# Substitutions in a minibinder against a Cas5 protein

The target, a Cas5-family CRISPR-associated protein from Bacillales: MFGIRVELVAETACFRDPGGQLYHVTLPLPPVSTIVGLAGAALGLSFEQTWTWFRQAQARVGVKGASIGKGKDLWNYTKWTVDLEKKPRNDILNREFLCFAPRSLEQRELAGTIQLYYACEDESYAGRLYEAFLSPVYALTLGASDDLAKCISVKWFDHLPVKETTELSNVMIKGDWSHAFTFDWEAIQRMPLRISLNAPKVARLPIDFVFDAKGVRKGARYESFTFLTHLQRLKQSVEAYCFGEEFVPLAHIH

The starting minibinder: MERYFILRYRNISVRVPRDNPDLAFETLNFMLRQARNDPEERRRLLREKRFFRRWYRRHGLEWQLD

Backbone model:
């Protein structure tokens, strides 16, 4: 299986949790749909075209990374009404966002990270995707159009070893692992500052899409995904793909 | 939406979902190990551990950690 690792640099991101909330909360990492959509932007394809292309390639996708914090933002937006006056309304919406930018250049090693991982058996599909990220057709964004990302590294892998491992950090994993994890107590006991610990974030996320004849989404199949931090470890091994020294769980595109 | 207990020791605060007794006892056992030279805190943590045993038993949840 051929592999591609894409390293992104961004200042902010927002990965909307689709759970029907009135307020915009962010997932800690991009879901499968965003990982595929970013490849679509690089390739110059619509979301429907990209999903179909990934399905034909029997592609797998994953992500690794961590922000350095969260912020809140007030969004003003104009909402058109269907009333006969047809005048716009402005609504204010709280938007949660992730921060990746360090406070100073001296703290660049403390910056948040985000890496995308793509894999497939067909070298032609992988090669086209690799070239696309070297020279993206459209700007890459991590949520809203103002959340710009730059691709700073695209790495090719001729072969991805597969292993069962618990050696996972800062990844998205298919399934609900909220009752099969532990904290990295050794690391935690060494931390001098105040620490607040939570179970890993679990979200129901779209993993398979249905499109109409015009390429508009008609529906999706949802599955649970767990977002594991660096302080949380699984109690059970999961299948991961080896991108050099990194172990990354991948979701199969159907 | 979430119901949880908050367990605290020194600089550490852990939110434990109420439906996860193994995490609760794992956390308390860690805190007891950290408090090995602090008799007052050990006594407090042991009282919390007894409360959680009673609470989980009363609510029909099983756990493996002691």
């Amino acid at each position: 299986m051929f592999g591609i690792r894409v390293e992104l640099v961004a200042e902010t991101a927002c990965f909307r949790d689709p759970g029907g909330q009135l307020y915009h909360v962010t997932l800690p990492l991009p879901p499968v749909s965003t990982i595929v959509g970013l490849a679509g932007a690089a390739l110059g394809l619509s979301f429907e075209q990209t999903w179909t292309w990934f399905r034909q390639a029997q592609a797998r996708v994953g992500v690794k990374g961590a922000s350095i914090g969260k912020g809140k933002d007030l969004w003003n937006y104009t909402k058109w009404t269907v009333d006969l006056e047809k005048k716009p309304r402005n609504d204010i919406l709280n938007r949660e966002f992730l921060c990746f930018a360090p406070r100073s250049l001296e703290q660049r090693e403390l910056a948040g990270t985000i890496q995308l991982y793509y894999a497939c058996e067909d070298e032609s599909y992988a090669g086209r995707l690799y070239e696309a990220f070297l020279s993206p057709v459209y700007a890459l964004t991590l949520g809203a159009s103002d959340d710009l990302a730059k691709c700073i590294s695209v790495k090719w892998f001729d072969h991805l070893p597969v292993k069962e491992t618990t050696e996972l950090s800062n990844v998205m994993i298919k399934g609900d692992w909220s009752h099969a994890f532990t904290f990295d107590w050794e690391a935690i006991q060494r931390m001098p500052l105040r620490i607040s610990l939570n179970a890993p974030k679990v979200a129901r996320l779209p993993i398979d899409f249905v499109f109409d004849a015009k390429g508009v989404r008609k529906g999706a199949r949802y599955e649970s995904f767990t977002f594991l931090t660096h302080l949380q470890r699984l109690k059970q091994s999961v299948e991961a793909y080896c991108f050099g020294e990194e172990f990354v769980p991948l979701a199969h595109i159907h | 939406m979430e119901r949880y207990f908050i367990l605290r020791y020194r600089n550490i605060s852990v939110r434990v979902p109420r439906d996860n007794p193994d995490l609760a006892f794992e956390t308390l056992n860690f805190m007891l190990r950290q408090a090995r030279n602090d008799p007052e805190e050990r006594r407090r943590l042991l009282r919390e551990k007894r409360f959680f045993r009673r609470w989980y038993r009363r609510h029909g949840l099983e756990w493996q950690l002691d």

The site centered on target residues 178–199, together with Lys235. The binder's second strand paired with the target strand at Ile195–Leu197, while its first helix lay against target Phe181, Phe183 and Trp185. All structures and binding effects here are model predictions, not experimental findings. Each mutant was compared with the parent, the best design up to that point.

## 1. Asn11→Tyr and Glu26→Met

Binder Asn11 hydrogen-bonded to the target backbone at Met191, Leu193 and Ile195. Glu26 hydrogen-bonded to target Thr182 and Trp185 and formed a salt bridge with Lys235. The pair appeared highly detrimental to predicted binding, and no reliable pose emerged. Methionine cannot replace those carboxylate interactions, although tyrosine may share the blame.

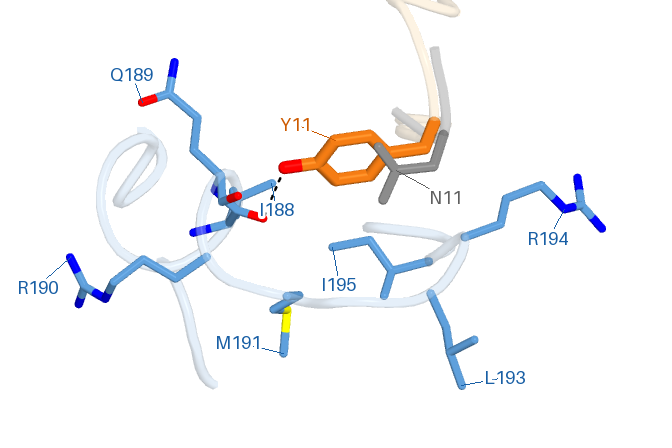
Asn11→Tyr near target Met191, Leu193 and Ile195, with the old side chain gray, the new one orange and target residues blue. Dashes in these pictures mark polar contacts in a single prediction; some don't hold up in repeat predictions, and the text doesn't count them.

## 2. Ser13→Tyr

Binder Ser13 made backbone hydrogen bonds with target Ile195 and Leu197. In the mutant, the modelled hold on the target was essentially unchanged, and serine stayed. Tyrosine kept the pairing and lay against target Arg194, suggesting that the backbone mattered most here.

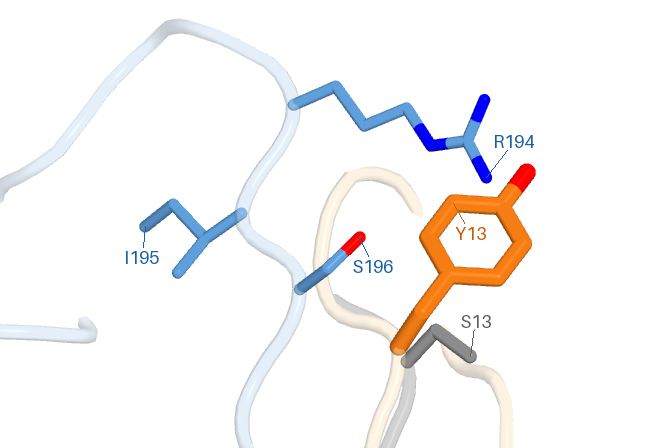
Ser13→Tyr beside target Arg194, Ile195 and Ser196.

## 3. Val14→Ile and Phe30→Asn

Binder Val14 rested on target Phe183 and Leu197, and Phe30 on Trp185 and Gln189. I read the prediction as a loss for binding. The mutant could not be placed with confidence; isoleucine may have crowded the interface, or asparagine may have left Trp185 poorly covered.

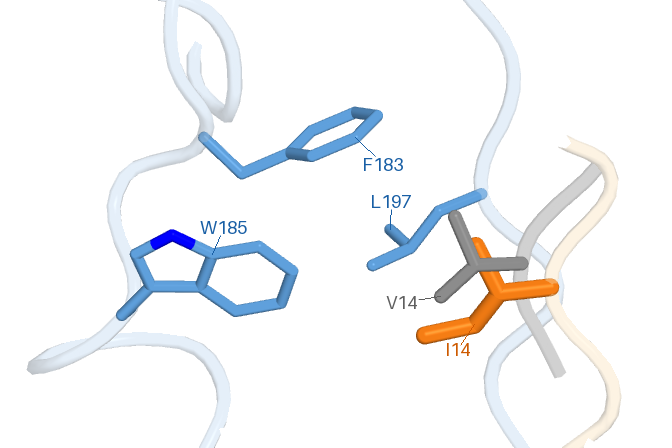
Val14→Ile, overlaid on the parent's pose, near target Phe183, Trp185 and Leu197.

## 4. Tyr4→His and Asn11→Arg

Binder Tyr4 had no persistent target contact, whereas Asn11 bonded to the backbone around target Leu193. The predicted interaction gained strength, and this mutant became the parent. His4 made no steady contact either. Arg11 hydrogen-bonded to the backbone of target Ile188, Gln189 and Met191 and packed against Met191, Leu193 and Arg194. Its longer reach is a plausible explanation, though it was not tested alone.

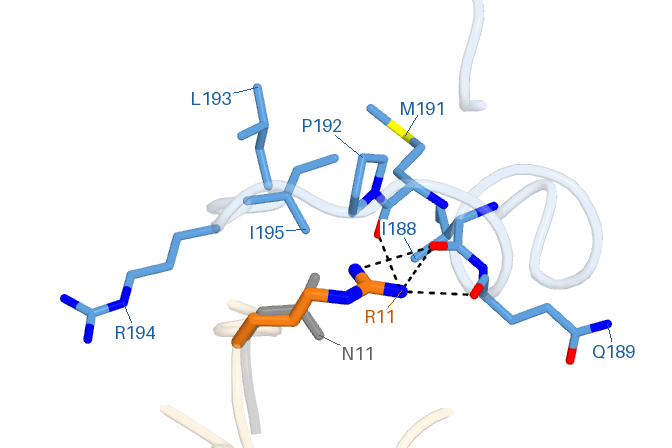
Asn11→Arg among target Ile188, Gln189, Met191, Leu193 and Arg194.

## 5. Val14→Tyr and Asn20→Thr

Binder Val14 sat against target Phe183 and Leu197, while Asn20 touched His179 and bonded to the Ser178 backbone. Predicted binding was greatly diminished, with no dependable pose. I suspect the ring was too large for valine's place, but threonine may also have disturbed the loop contacts.

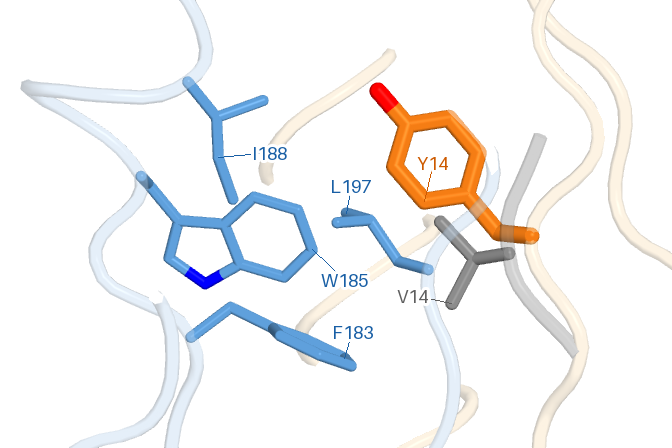
Val14→Tyr, superimposed on the parent's pose, near target Phe183, Trp185 and Leu197.

## 6. Asp19→Glu and Leu23→Val

Binder Asp19 only grazed target His179, whereas Leu23 packed against Phe181 and Phe183. According to the model, these substitutions sharply decreased binding and left the pose uncertain. Valine may be too short to reach both rings, though the glutamate's effect cannot be separated out.

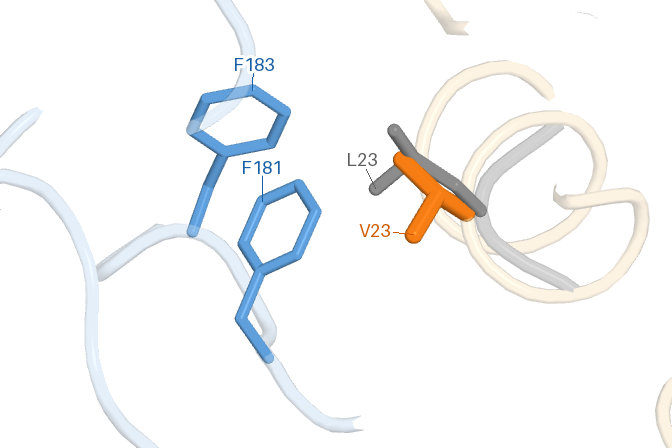
Leu23→Val facing target Phe181 and Phe183.

## 7. Pro17→Met

Binder Pro17, in the second strand, touched target Ala199. The substitution appeared very damaging to predicted binding, and no convincing complex formed. That modest contact hardly explains the loss; proline's ring may have been holding the backbone in shape ahead of the loop.

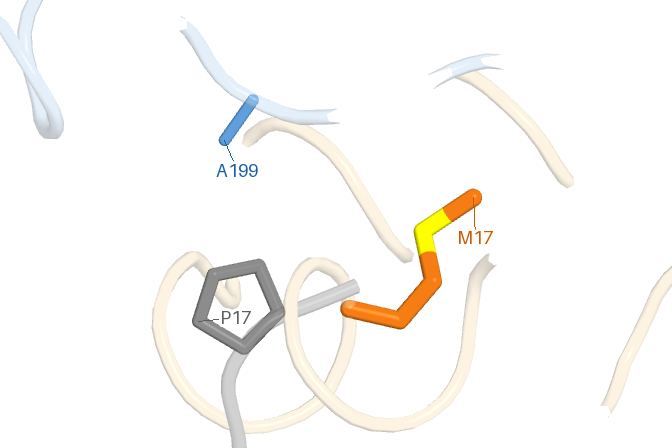
Pro17→Met, overlaid on the parent's pose, beside target Ala199.

## 8. Arg15→Leu and Asn20→Ser

Binder Arg15 paired through its backbone with target Leu197, and Asn20 bonded to the Ser178 backbone. The mutant's computed hold on the target was much weaker. Leu15 kept the pairing and touched target Asn198, while Ser20 hydrogen-bonded to His179 instead of Ser178. Losing that backbone bond may have mattered, but the contacts do not account for so large a drop.

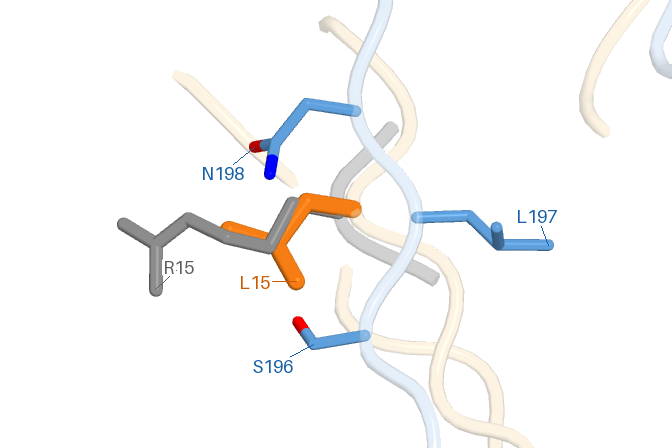
Arg15→Leu alongside target Ser196, Leu197 and Asn198.

## 9. Ile12→Met

Binder Ile12, at the start of the second strand, packed against target Ile188. I take the prediction as a gain for binding, and Met12 was carried forward. It lay against target Leu193 and made a backbone hydrogen bond with it. Binder Ser13 gained a bond to target Ser196 and Pro17 reached Ser178 and Phe181, while Arg11 lost its bonds to the backbone of Ile188, Gln189 and Met191. The flexible, unbranched side chain probably let the strand settle more favorably.

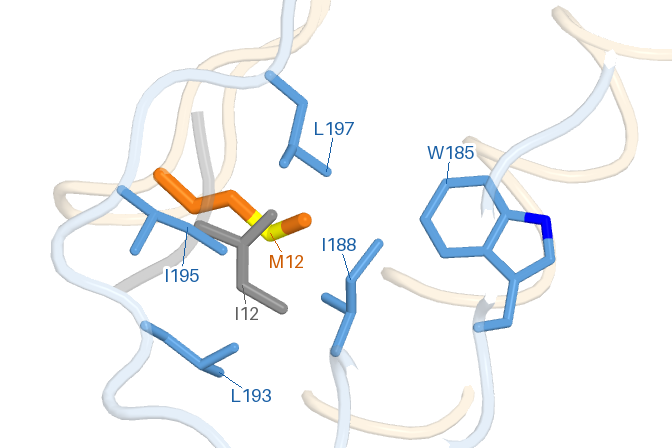
Ile12→Met among target Ile188, Leu193, Ile195 and Leu197.

## 10. Arg11→Lys and Asn20→Asp

Binder Arg11 now lay against the like-charged target Arg194, and Asn20 bonded to the backbone of Ser178 and Phe181. The modelled interaction lost strength against the parent. Lysine kept the charge opposition, while Asp20 merely brushed target Phe181 and Lys235, and contacts from binder Pro17 and Asp19 fell away. Aspartate lacks asparagine's side-chain hydrogen-bond donor, which may have loosened this loop.

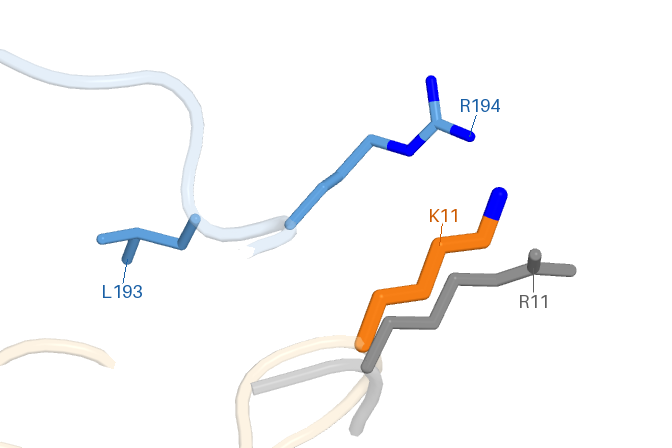
Arg11→Lys next to target Leu193 and Arg194.

## 11. Val14→Trp and Phe30→Thr

Binder Val14 contacted target Phe183 and Leu197, and Phe30 now covered Trp185, Ile188, Gln189 and Leu193. Predicted binding fell steeply, and no pose was trustworthy. Added bulk on the strand and lost bulk on the helix could each have spoiled the hydrophobic fit.

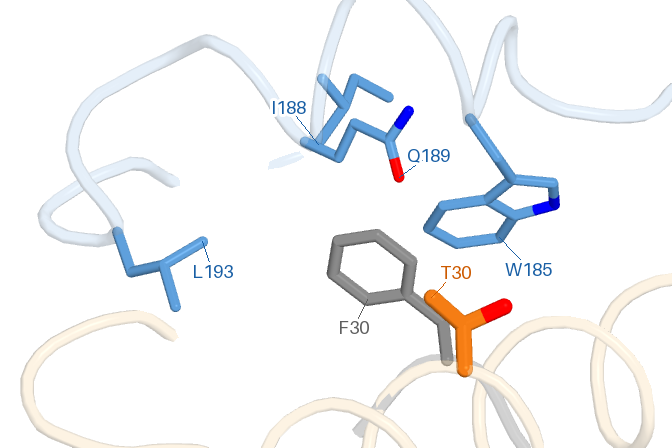
Phe30→Thr, superimposed on the parent's pose, facing target Trp185, Ile188, Gln189 and Leu193.

## 12. Pro17→Gln and Asp22→Gly

Binder Pro17 touched target Ser178, Phe181 and Ala199, while Asp22 skimmed Lys235. The model indicated greatly decreased binding. Gln17 traded the packing for a hydrogen bond to the Ser178 backbone, and Gly22 made no lasting contact. Binder Asp19 gained a bond to His179, but Asn20, Leu23 and Phe30 each lost contacts. Both substitutions free the backbone, so lost rigidity is a reasonable guess.

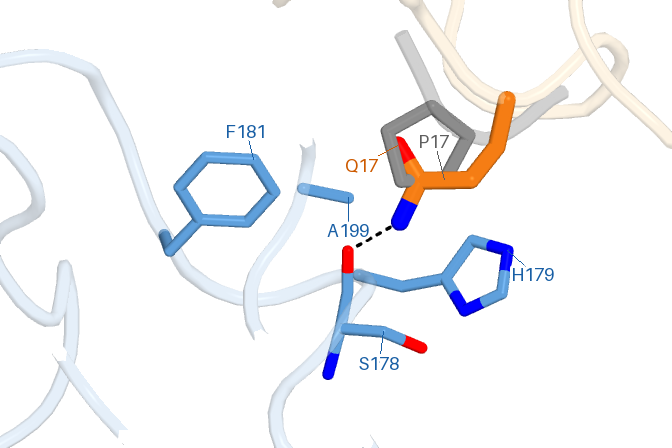
Pro17→Gln near target Ser178, His179, Phe181 and Ala199.

## 13. Phe30→Leu

Binder Phe30 spanned target Trp185, Ile188, Gln189 and Leu193. Leucine appeared severely detrimental to predicted binding, leaving no well-defined pose. Hydrophobicity alone was apparently insufficient: this patch seems to need the broad, flat ring, consistent with the mutants carrying asparagine or threonine here.

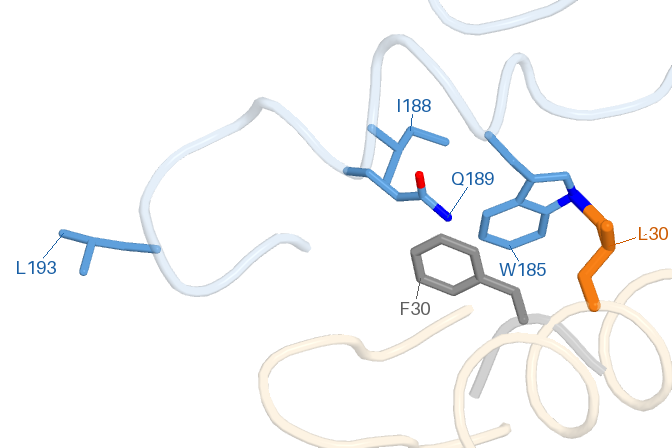
Phe30→Leu against target Trp185, Ile188, Gln189 and Leu193.

## 14. Arg11→Lys and Leu23→Tyr

Binder Arg11 adjoined target Arg194, and Leu23 nestled against Phe181, Thr182 and Phe183. The mutant's predicted hold was far weaker, and its placement was unreliable. Lys11 had already appeared in a mutant that still docked, so I suspect the bulky tyrosine, without being able to isolate it.

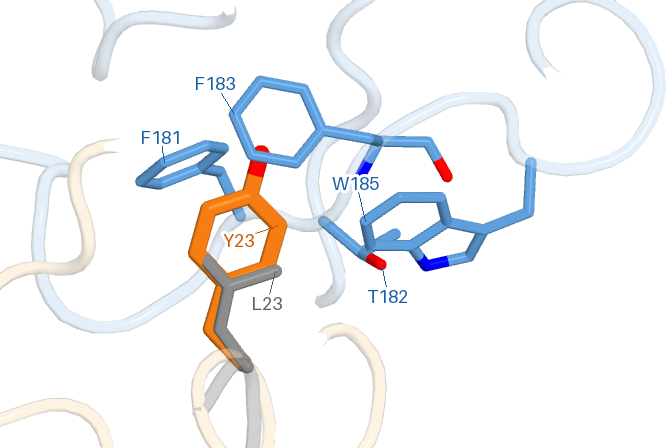
Leu23→Tyr, overlaid on the parent's pose, near target Phe181, Thr182 and Phe183.

## 15. Arg11→Met and Asn20→Tyr

Binder Arg11 faced the positive charge of target Arg194, and Asn20 bonded to the backbone of Ser178 and Phe181. To my eye the prediction was a gain for binding, and both substitutions entered the parent. Met11 packed against Arg194 without repulsion. Tyr20 kept the Phe181 backbone bond and spread across Ser178, His179 and Phe181. Binder Asp19 gained a bond to His179, while Pro17 and Leu23 gave up some packing. Charge relief, the ring's larger surface, or both could be responsible.

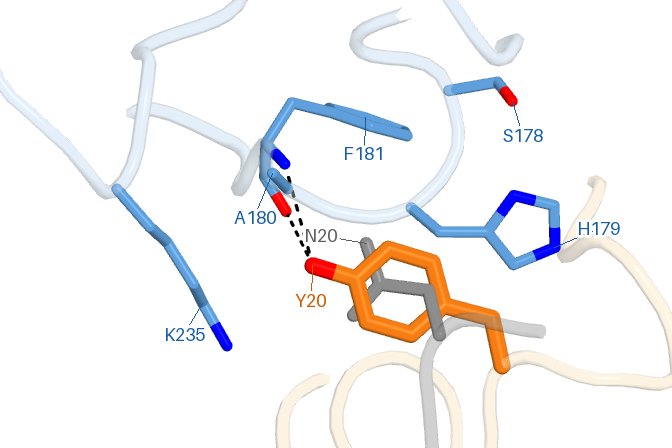
Asn20→Tyr beside target Ser178, His179 and Phe181.

## 16. Met12→Ile and Gln64→Thr

Binder Met12 bonded to the backbone of target Leu193 and packed against Leu193 and Ile195; Gln64 had no stable contact. The computed interaction lost strength against the parent. Ile12 only grazed Ile195, and Thr64 made no steady contact. Binder Met11 gained a backbone bond with Ile195, but Ser13 lost its bond to Ser196. This largely reversed the changes seen in mutant 9, again pointing to methionine at position 12.

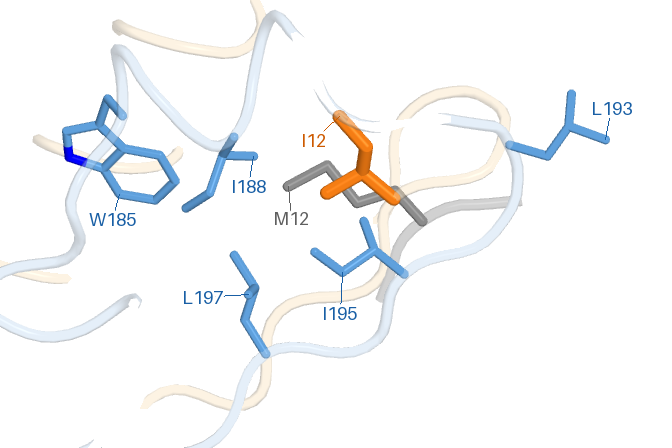
Met12→Ile among target Ile188, Leu193, Ile195 and Leu197.

## What the predictions favor

The best design was mutant 15, carrying Tyr4→His, Asn11→Met, Ile12→Met and Asn20→Tyr. It was predicted to bind far better than the starting design, with a confidently modelled interface.

Its sequence: MERHFILRYRMMSVRVPRDYPDLAFETLNFMLRQARNDPEERRRLLREKRFFRRWYRRHGLEWQLD

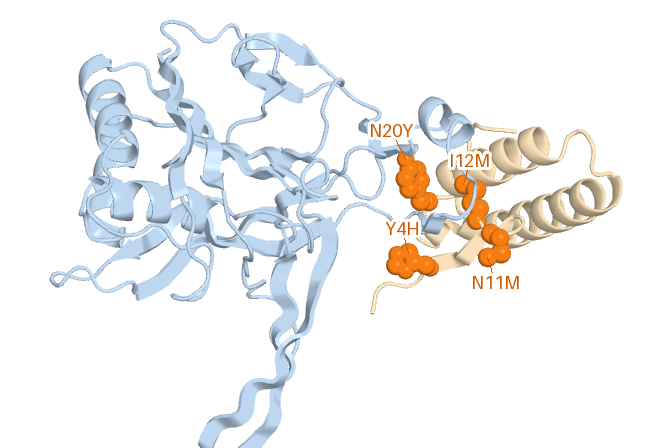
The final complex, with the target pale blue, the binder pale orange and side chains that differ from the start as orange spheres.

The predictions favor a binder strand that pairs through residues 12, 13 and 15 with target Leu193, Ile195 and Leu197. Along it, they prefer flexible methionine at 12, compact valine at 14 and proline at 17, while 13 accepts serine or tyrosine. On the helix, they favor Leu23 against target Phe181 and Phe183, and Phe30 over Trp185 and Ile188, with Glu26 supplying polar bonds to Thr182, Trp185 and Lys235.

The loops offered room for improvement, with uncharged methionine at 11 beside target Arg194 and tyrosine at 20 across Ser178, His179 and Phe181, although these were tested only together. The clearest things to avoid are replacing binder Pro17 or shrinking Phe30. Enlarging Val14, resizing Leu23, removing Glu26's charge and putting threonine, serine or aspartate at 20 also accompanied weaker predicted binding, but always alongside another substitution.